Minibinder variants against a Piscirickettsiaceae nitroreductase domain

The binder covers a mostly helical surface on a nitroreductase domain-containing protein from Piscirickettsiaceae. The patch has a hydrophobic centre, bordered by polar and acidic side chains and a few loop residues.

Target sequence: MEKTFMQAMQDRYAVKAFKPETDIEPDTFEKILDVGRLSPSSFGLEPTRFLVVRDPAIRAELKAACGGQPQIDTCSELVVFVTVKEFDGITDYAKKQFGRWGLDDNAMQGVLNFYDSYISQFNEQTRPYWSGKQAYIALGNMMTAAQVFGIGSCPIEGFDKDQAMKALKLDAEQYDLHVIMALGEPADQARPKHRLPLTDLVTYL

Starting binder, 74 residues: GLEELIADLTGEERKMFEMAREWLKSIGMTNMSDQQIKNVYDSLMAMAYEANGGKPVSEAQFAAAQQKLRSLVQ

Predicted complex (target, then binder):
């Protein structure tokens, strides 16, 4: 297990071209999605949603929003990462998510009051950066899992957000869009990794 | 203001209110309004009351409720 994970980390790269018309085994793709589901989130809120885009018309519009990047229409699967929006205070969403913990009423109210105070530090401009951290944890896990299964991936951030939201028919009042992941069989080759030495990145305190 | 929110608290309760405020500050919750701090305090008191069978809450019992809430949210 450990050697397989480390090999995936060594092999994984941002694929820039996929072999078109190749399929990912459905059970394998479901496992990649399940890795996203099992990824941690702050408070266990699970705000991330995974939009699997298979409709060719939607992919064409999304490709235009992404500057024409060929990964969008050559990949086998295309997954868009959004988060539900929580703007102010105690919401039905938060109550539902914390309700899964089996808390008594007073403990539930304590968690809700704490959460309300925590989330109130953010506003419309800053909350997507917090919620995006949750989505990117799932993304990192899923790209590694894809590589464990021999599937290439590419994270795509280079898109016009408004155009991409329109292509996906997403309500900006309900969702924030963070990143797109293309999955498939690579048609390119990895470039050499130029990672900084571990000693440059790690400080012991 | 703050004095109006805590006007009805006993001296012991004010000390427990400050315990809640100090905990929240210690974990980086520095943008809370006095009302938000009071809401957390009220929740902790309710938790401690219930755990103590509806009898008056000591500082030790309040601290136990605070630790319980801490474990749930951290």
């Amino acid at each position: 297990m450990e050697k397989t994970f480390m090999q995936a980390m060594q092999d994984r790269y941002a694929v820039k071209a996929f072999k078109p018309e190749t399929d990912i085994e459905p059970d394998t793709f479901e496992k990649i999605l399940d890795v996203g589901r099992l990824s941690p989130s702050s408070f266990g809120l699970e705000p991330t949603r995974f939009l699997v885009v298979r409709d060719p018309a939607i992919r064409a519009e999304l490709k235009a929003a992404c500057g024409g990047q060929p990964q969008i229409d050559t990949c086998s699967e295309l997954v868009v990462f959004v988060t539900v929006k929580e703007f102010d205070g105690i919401t039905d969403y938060a109550k539902k998510q914390f309700g899964r913990w089996g808390l008594d009423d007073n403990a539930m109210q304590g968690v809700l009051n704490f959460y309300d105070s925590y989330i109130s530090q953010f506003n419309e401009q800053t909350r997507p950066y917090w919620s995006g951290k949750q989505a990117y944890i799932a993304l990192g896990n899923m790209m590694t899992a894809a590589q464990v299964f021999g599937i290439g991936s590419c994270p795509i951030e280079g898109f016009d957000k408004d155009q991409a939201m329109k292509a996906l028919k997403l309500d900006a009042e309900q969702y924030d869009l963070h990143v797109i992941m293309a999955l498939g069989e690579p048609a390119d080759q990895a470039r050499p990794k130029h990672r900084l030495p571990l000693t440059d990145l790690v400080t012991y305190l | 203001g703050l004095e109006e929110l805590i006007a009805d608290l006993t001296g012991e309760e004010r000390k427990m209110f400050e315990m809640a405020r100090e905990w929240l500050k210690s974990i980086g919750m520095t943008n809370m309004s006095d009302q938000q701090i009071k809401n957390v305090y009220d929740s902790l008191m309710a938790m401690a009351y219930e755990a103590n069978g509806g009898k008056p809450v000591s500082e030790a019992q309040f601290a136990a409720a605070q630790q319980k809430l801490r474990s749930l949210v951290q």

Every structure and outcome here is computed, and none has been measured.

At the start, binder W23, L24 and I27 in helix 2 gather around target F114, joined by M29 from the following loop. Binder helix 3 runs along target N106, N113 and S117, while L69, L72 and V73 in helix 4 cover target V111. Each design carries one mutation and is compared with the template, the best design so far.

The first design has E50→H in helix 3, and the modelled interface is essentially unchanged. The glutamate hydrogen-bonds to target N106 but lies near the like-charged D104. Histidine removes that negative charge and only grazes N106, which binder A46 also stops contacting. The relief and the losses may cancel.

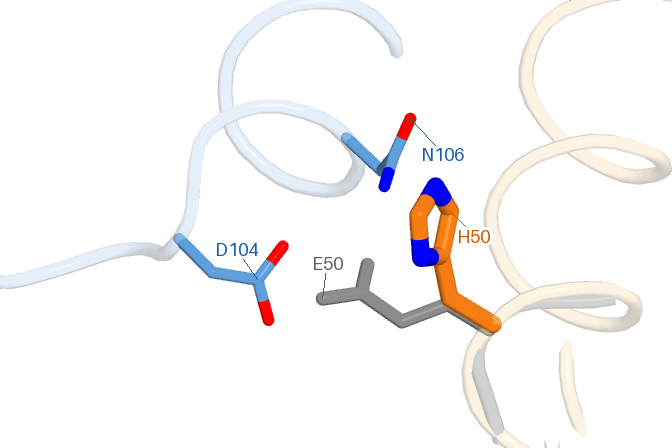
E50→H near target D104 and N106, with the old side chain gray, the new one orange and target residues blue. In every panel, a dashed line is a polar contact in that particular model; the text follows the consensus of the predictions, so the two can differ.

With M32→V, in the loop between helices 2 and 3, the modelled interface improves, and this becomes the template. Both side chains rest against target S117, and binder Q36 loses its packing there, so the contacts do not explain the gain. A short, beta-branched residue may steady the loop.

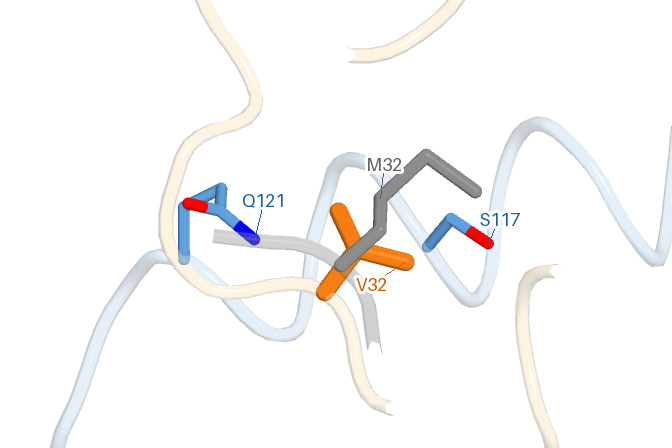
M32→V with target S117 and Q121.

M29→F, in the same loop, leaves the modelled interface about where it was. The ring meets target F114, S117 and Y118 just as methionine does, and binder V73 picks up target F43. Either hydrophobic residue seems to suit this aromatic patch, and M29 stays.

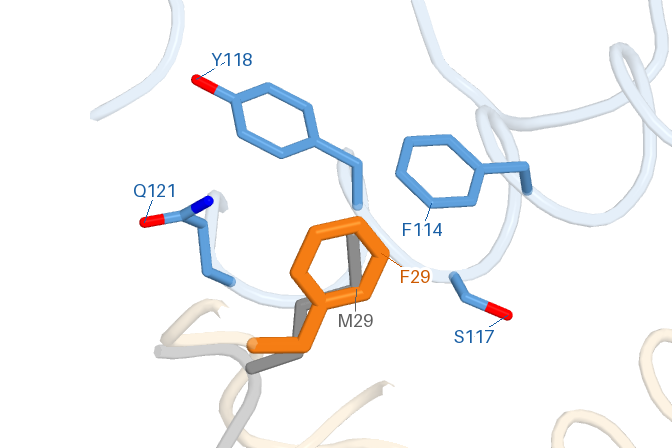
M29→F with target F114, S117, Y118 and Q121.

V73→Y in helix 4 makes the modelled interface deteriorate sharply. Valine contacts target V111 and F114, whereas tyrosine keeps F114, reaches F43 and gives up V111. The large ring probably cannot settle into the space beside V111.

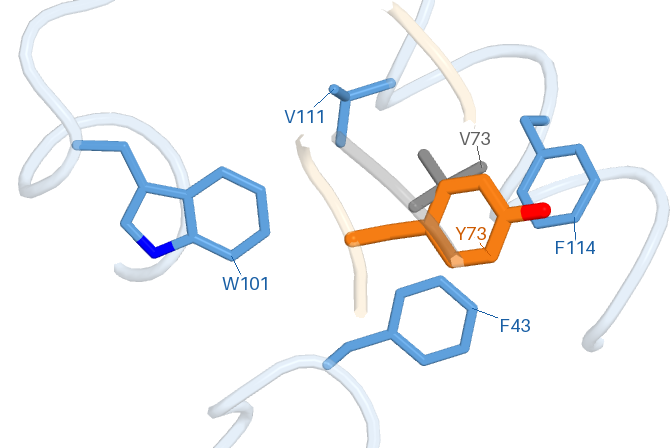
V73→Y among target F43, W101, V111 and F114.

Under S43→Q in helix 3, the modelled interface deteriorates badly. Serine hydrogen-bonds to target N113, but the glutamine design cannot be placed reliably on the target, so its contacts are unknown. The longer side chain may not fit between the helices.

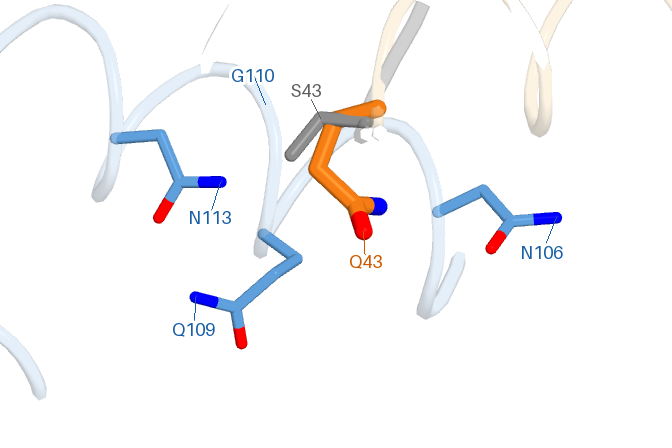
S43→Q with target N106, Q109, G110 and N113.

The next design has S43→A, and the modelled interface holds level. Alanine gives up the hydrogen bond and only brushes target Q109, G110 and N113. Elsewhere, binder T30 gains a backbone hydrogen bond to target Q121, and Q36 regains target S117. The serine's bond appears dispensable, though the template keeps S43.

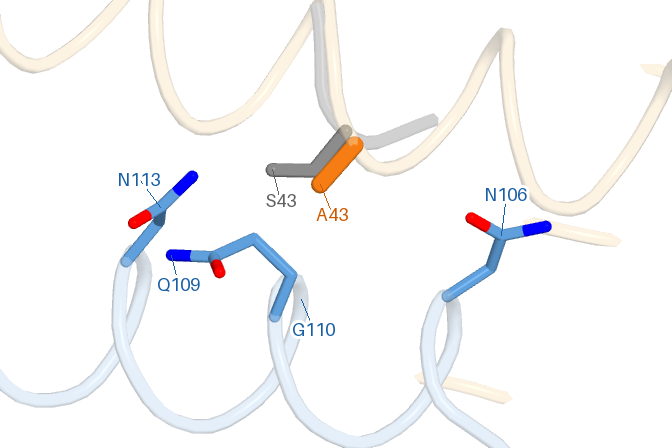
S43→A with target N106, Q109, G110 and N113.

N31→K in the loop makes no real difference to the modelled interface. A backbone hydrogen bond to target Q121 gives way to packing against the same residue, apparently an even trade.

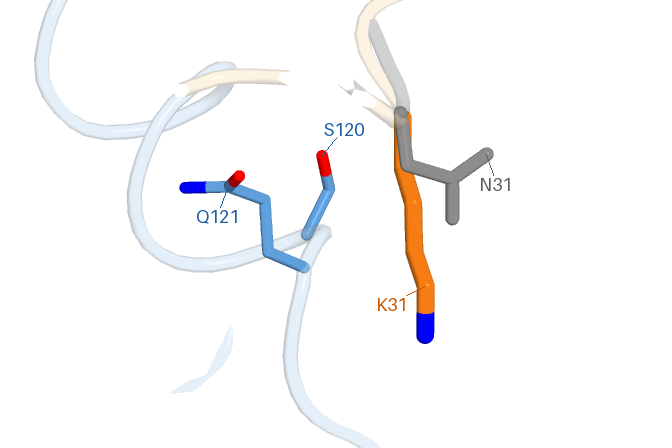
N31→K beside target S120 and Q121.

With L24→I in helix 2, the modelled interface is much the same. Both isomers lie against target F114 and presumably offer it a similar nonpolar surface. Binder V73 adds a contact with target F43, to no evident benefit.

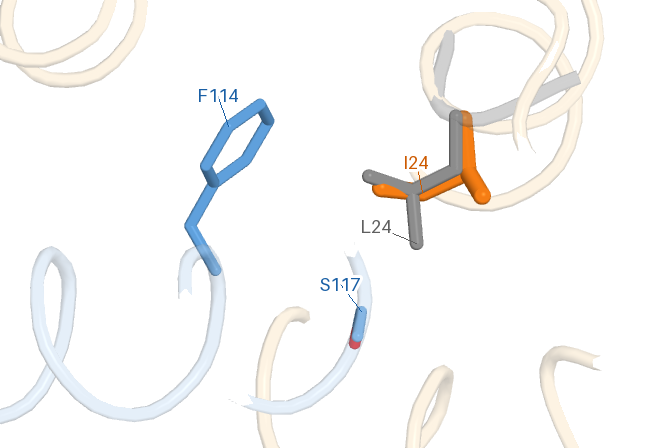
L24→I with target F114 and S117.

Back in the loop, N31→Y neither helps nor harms the modelled interface. In place of the backbone bond to target Q121, tyrosine hydrogen-bonds to Q121 and the backbone of target Y118, and lies across Y118, S120 and Q121. Binder Q36 also returns to target S117. A richer set of contacts need not mean a better design, and N31 stays.

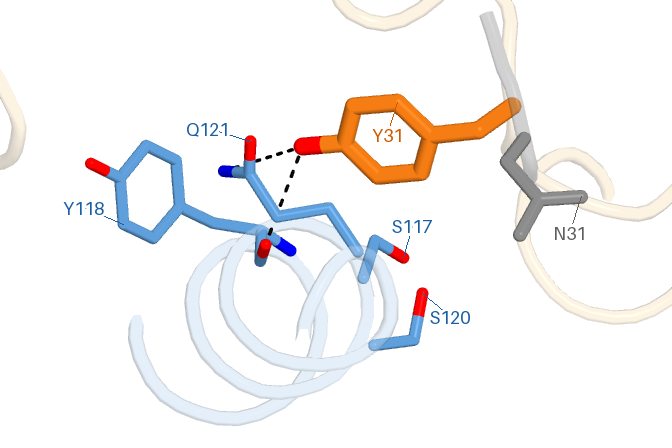
N31→Y with target S117, Y118, S120 and Q121.

V32→H causes the modelled interface to deteriorate. Valine sits against target S117, while histidine hardly reaches it, and a new contact between binder V73 and target F43 does not compensate. The bulkier, more polar ring may fit this loop poorly.

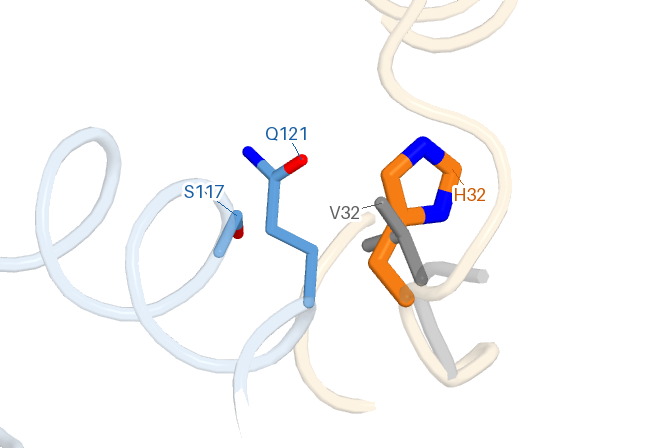
V32→H with target S117 and Q121.

After I27→L in helix 2, the modelled interface improves, and the mutation joins V32 in the template. The partner is target F114 both before and after, so the contacts give no clear reason. Leucine may fit the ring better, or its greater helix propensity may stabilize the end of the helix.

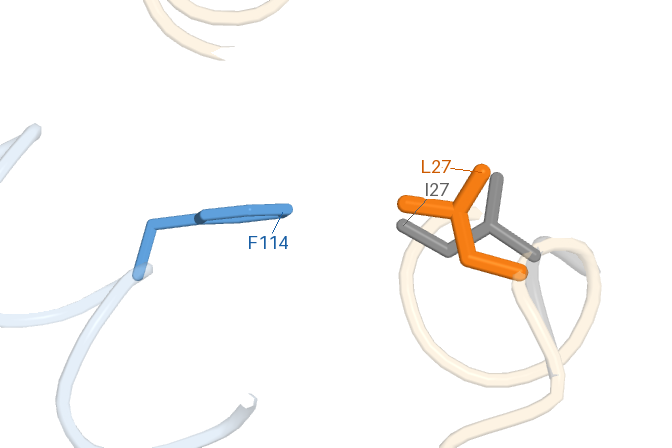
I27→L beside target F114.

In helix 3, N39→H makes the modelled interface deteriorate. Histidine retains both the backbone hydrogen bond and the packing that asparagine has with target N113, leaving the decline unexplained.

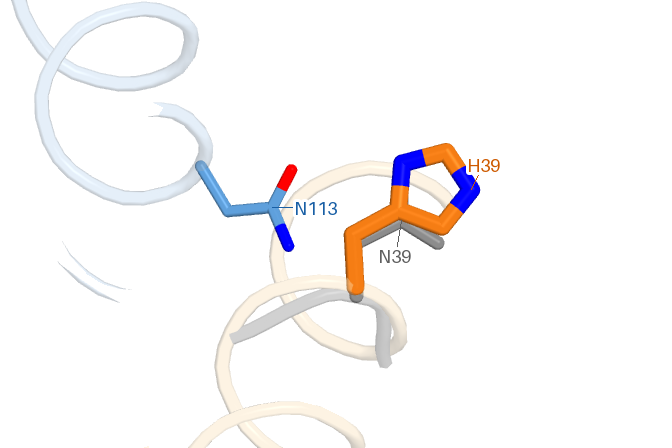
N39→H beside target N113.

V73→I leaves the modelled interface on a par with the template, which keeps valine. Isoleucine holds target V111 and F114 and adds F43. Since tyrosine also reaches F43 but loses V111, staying on V111 looks like the more important requirement.

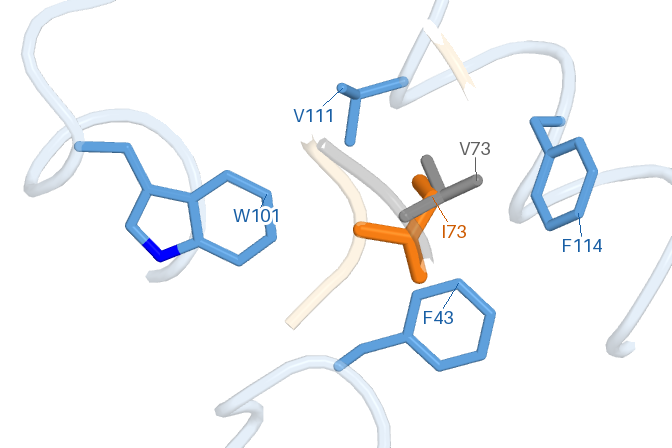
V73→I among target F43, W101, V111 and F114.

With V32→T, the modelled interface holds steady. Threonine only skims target S117, where valine packs, while binder L69 gains target F114 and V73 gains target F43. Histidine loosens the same S117 contact and fares worse, which suggests that the compact, branched shape shared by valine and threonine matters more than the contact itself.

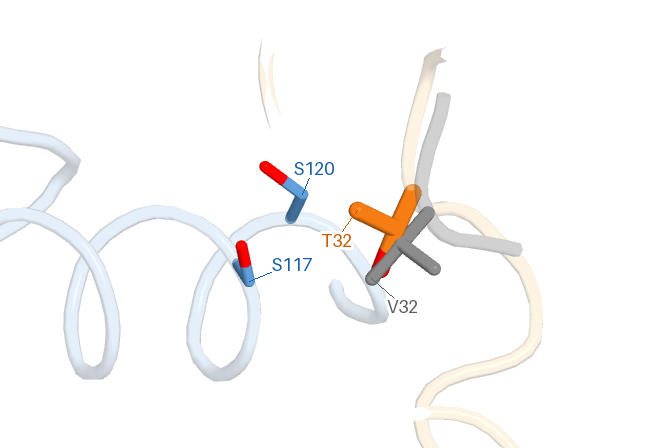
V32→T with target S117 and S120.

S43→T brings a large deterioration in the modelled interface. The hydrogen bond to target N113 goes, and threonine presses against target Q109 and G110 instead. Binder A46 loses target N106, while V73 gains target F43. Alanine also lacks the bond and is tolerated, so crowding is the likelier cause, as it may be for glutamine.

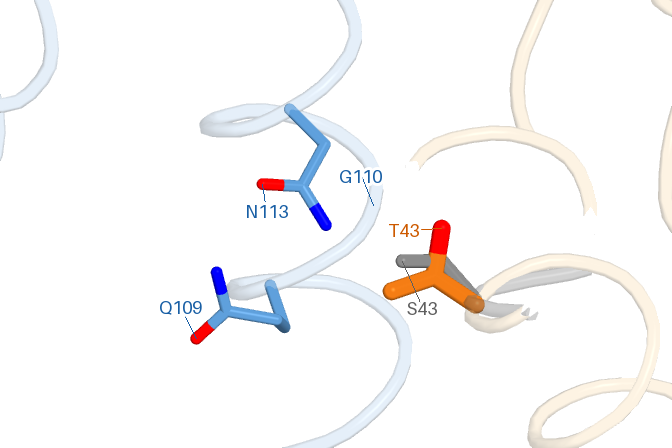
S43→T with target Q109, G110 and N113.

The loop mutation T30→S has no appreciable effect on the modelled interface. Neither residue keeps a consistent contact with the target in this comparison, and both are small and polar.

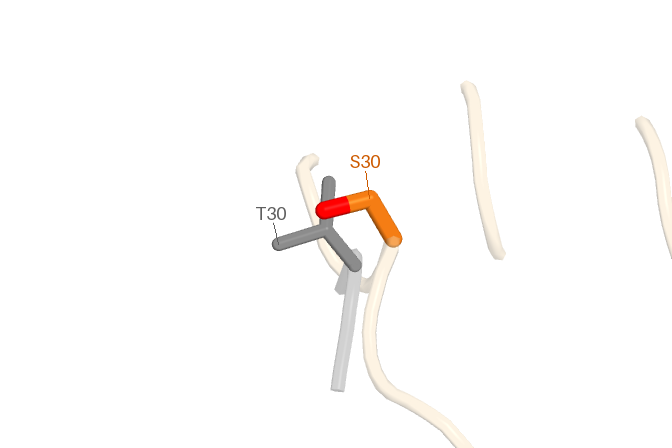
T30→S, with no target residue close enough to be drawn.

With L69→S in helix 4, the modelled interface deteriorates severely. Leucine covers target G110 and V111, whereas the serine design yields no trustworthy bound arrangement. Glycine leaves a hollow on a helix surface that leucine can fill, and a short, polar serine probably cannot.

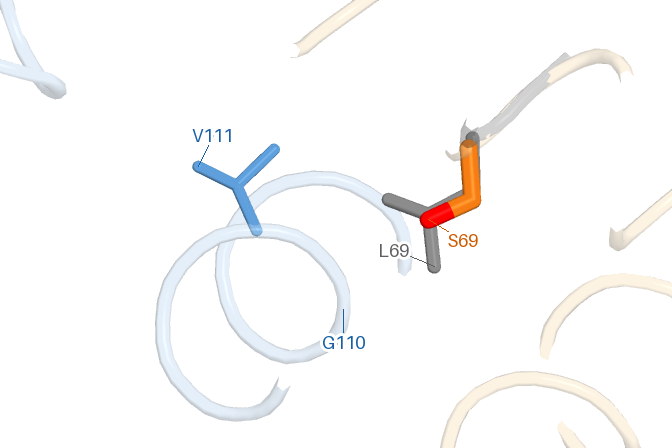
L69→S with target G110 and V111.

Q36→K in helix 3 improves the modelled interface and is carried into the template. Glutamine at this stage hydrogen-bonds to target D116 and S120. Lysine lies along both and forms a salt bridge with D116. The charge pairing plausibly outweighs the lost hydrogen bonds and the loss of binder A46's contact with target N106.

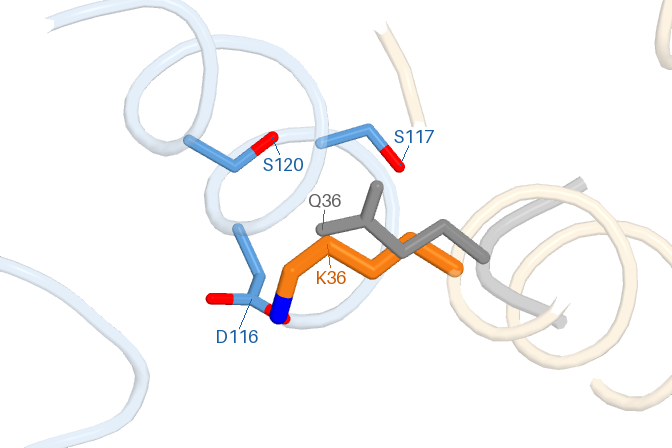
Q36→K with target D116, S117 and S120.

The best design of the series combines M32→V, I27→L and Q36→K. Its interface is confidently modelled and improves greatly on the start.

Final binder: GLEELIADLTGEERKMFEMAREWLKSLGMTNVSDQKIKNVYDSLMAMAYEANGGKPVSEAQFAAAQQKLRSLVQ

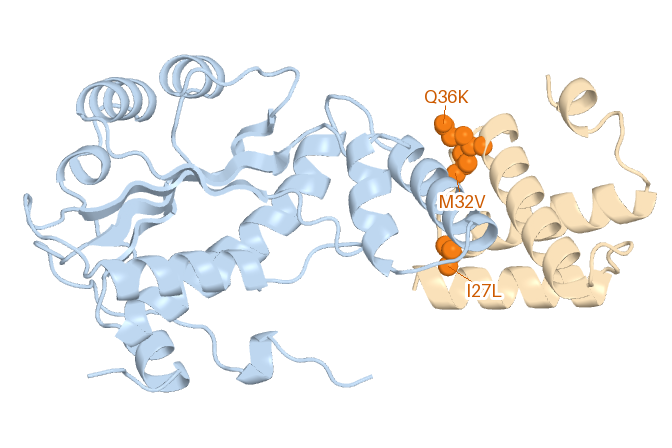
The whole final complex, with the target pale blue, the binder pale orange and the side chains that differ from the start as orange spheres.

Against this target, the predictions favor hydrophobic cover over F114, V111 and G110. Binder W23, L24, L27 and M29 surround F114, with leucine preferred to isoleucine at 27 and some latitude at 24 and 29. Binder L69, L72 and V73 cover V111, with L69 also spanning G110, and either valine or isoleucine serves at 73.

Along the polar border, they favor lysine at binder position 36, opposite target D116, and a compact, branched valine or threonine at 32, near target S117. Facing target N113, binder position 39 does better with asparagine than histidine, and position 43 appears to need something as small as serine or alanine. Binder positions 30, 31 and 50 tolerate the substitutions tried.

The predictions disfavor extra bulk at binder position 43, a small polar residue at 69, a large aromatic at 73 and, less strongly, histidine at 32. Added contacts with target F43 or around target Q121 are not enough by themselves to improve the modelled interface.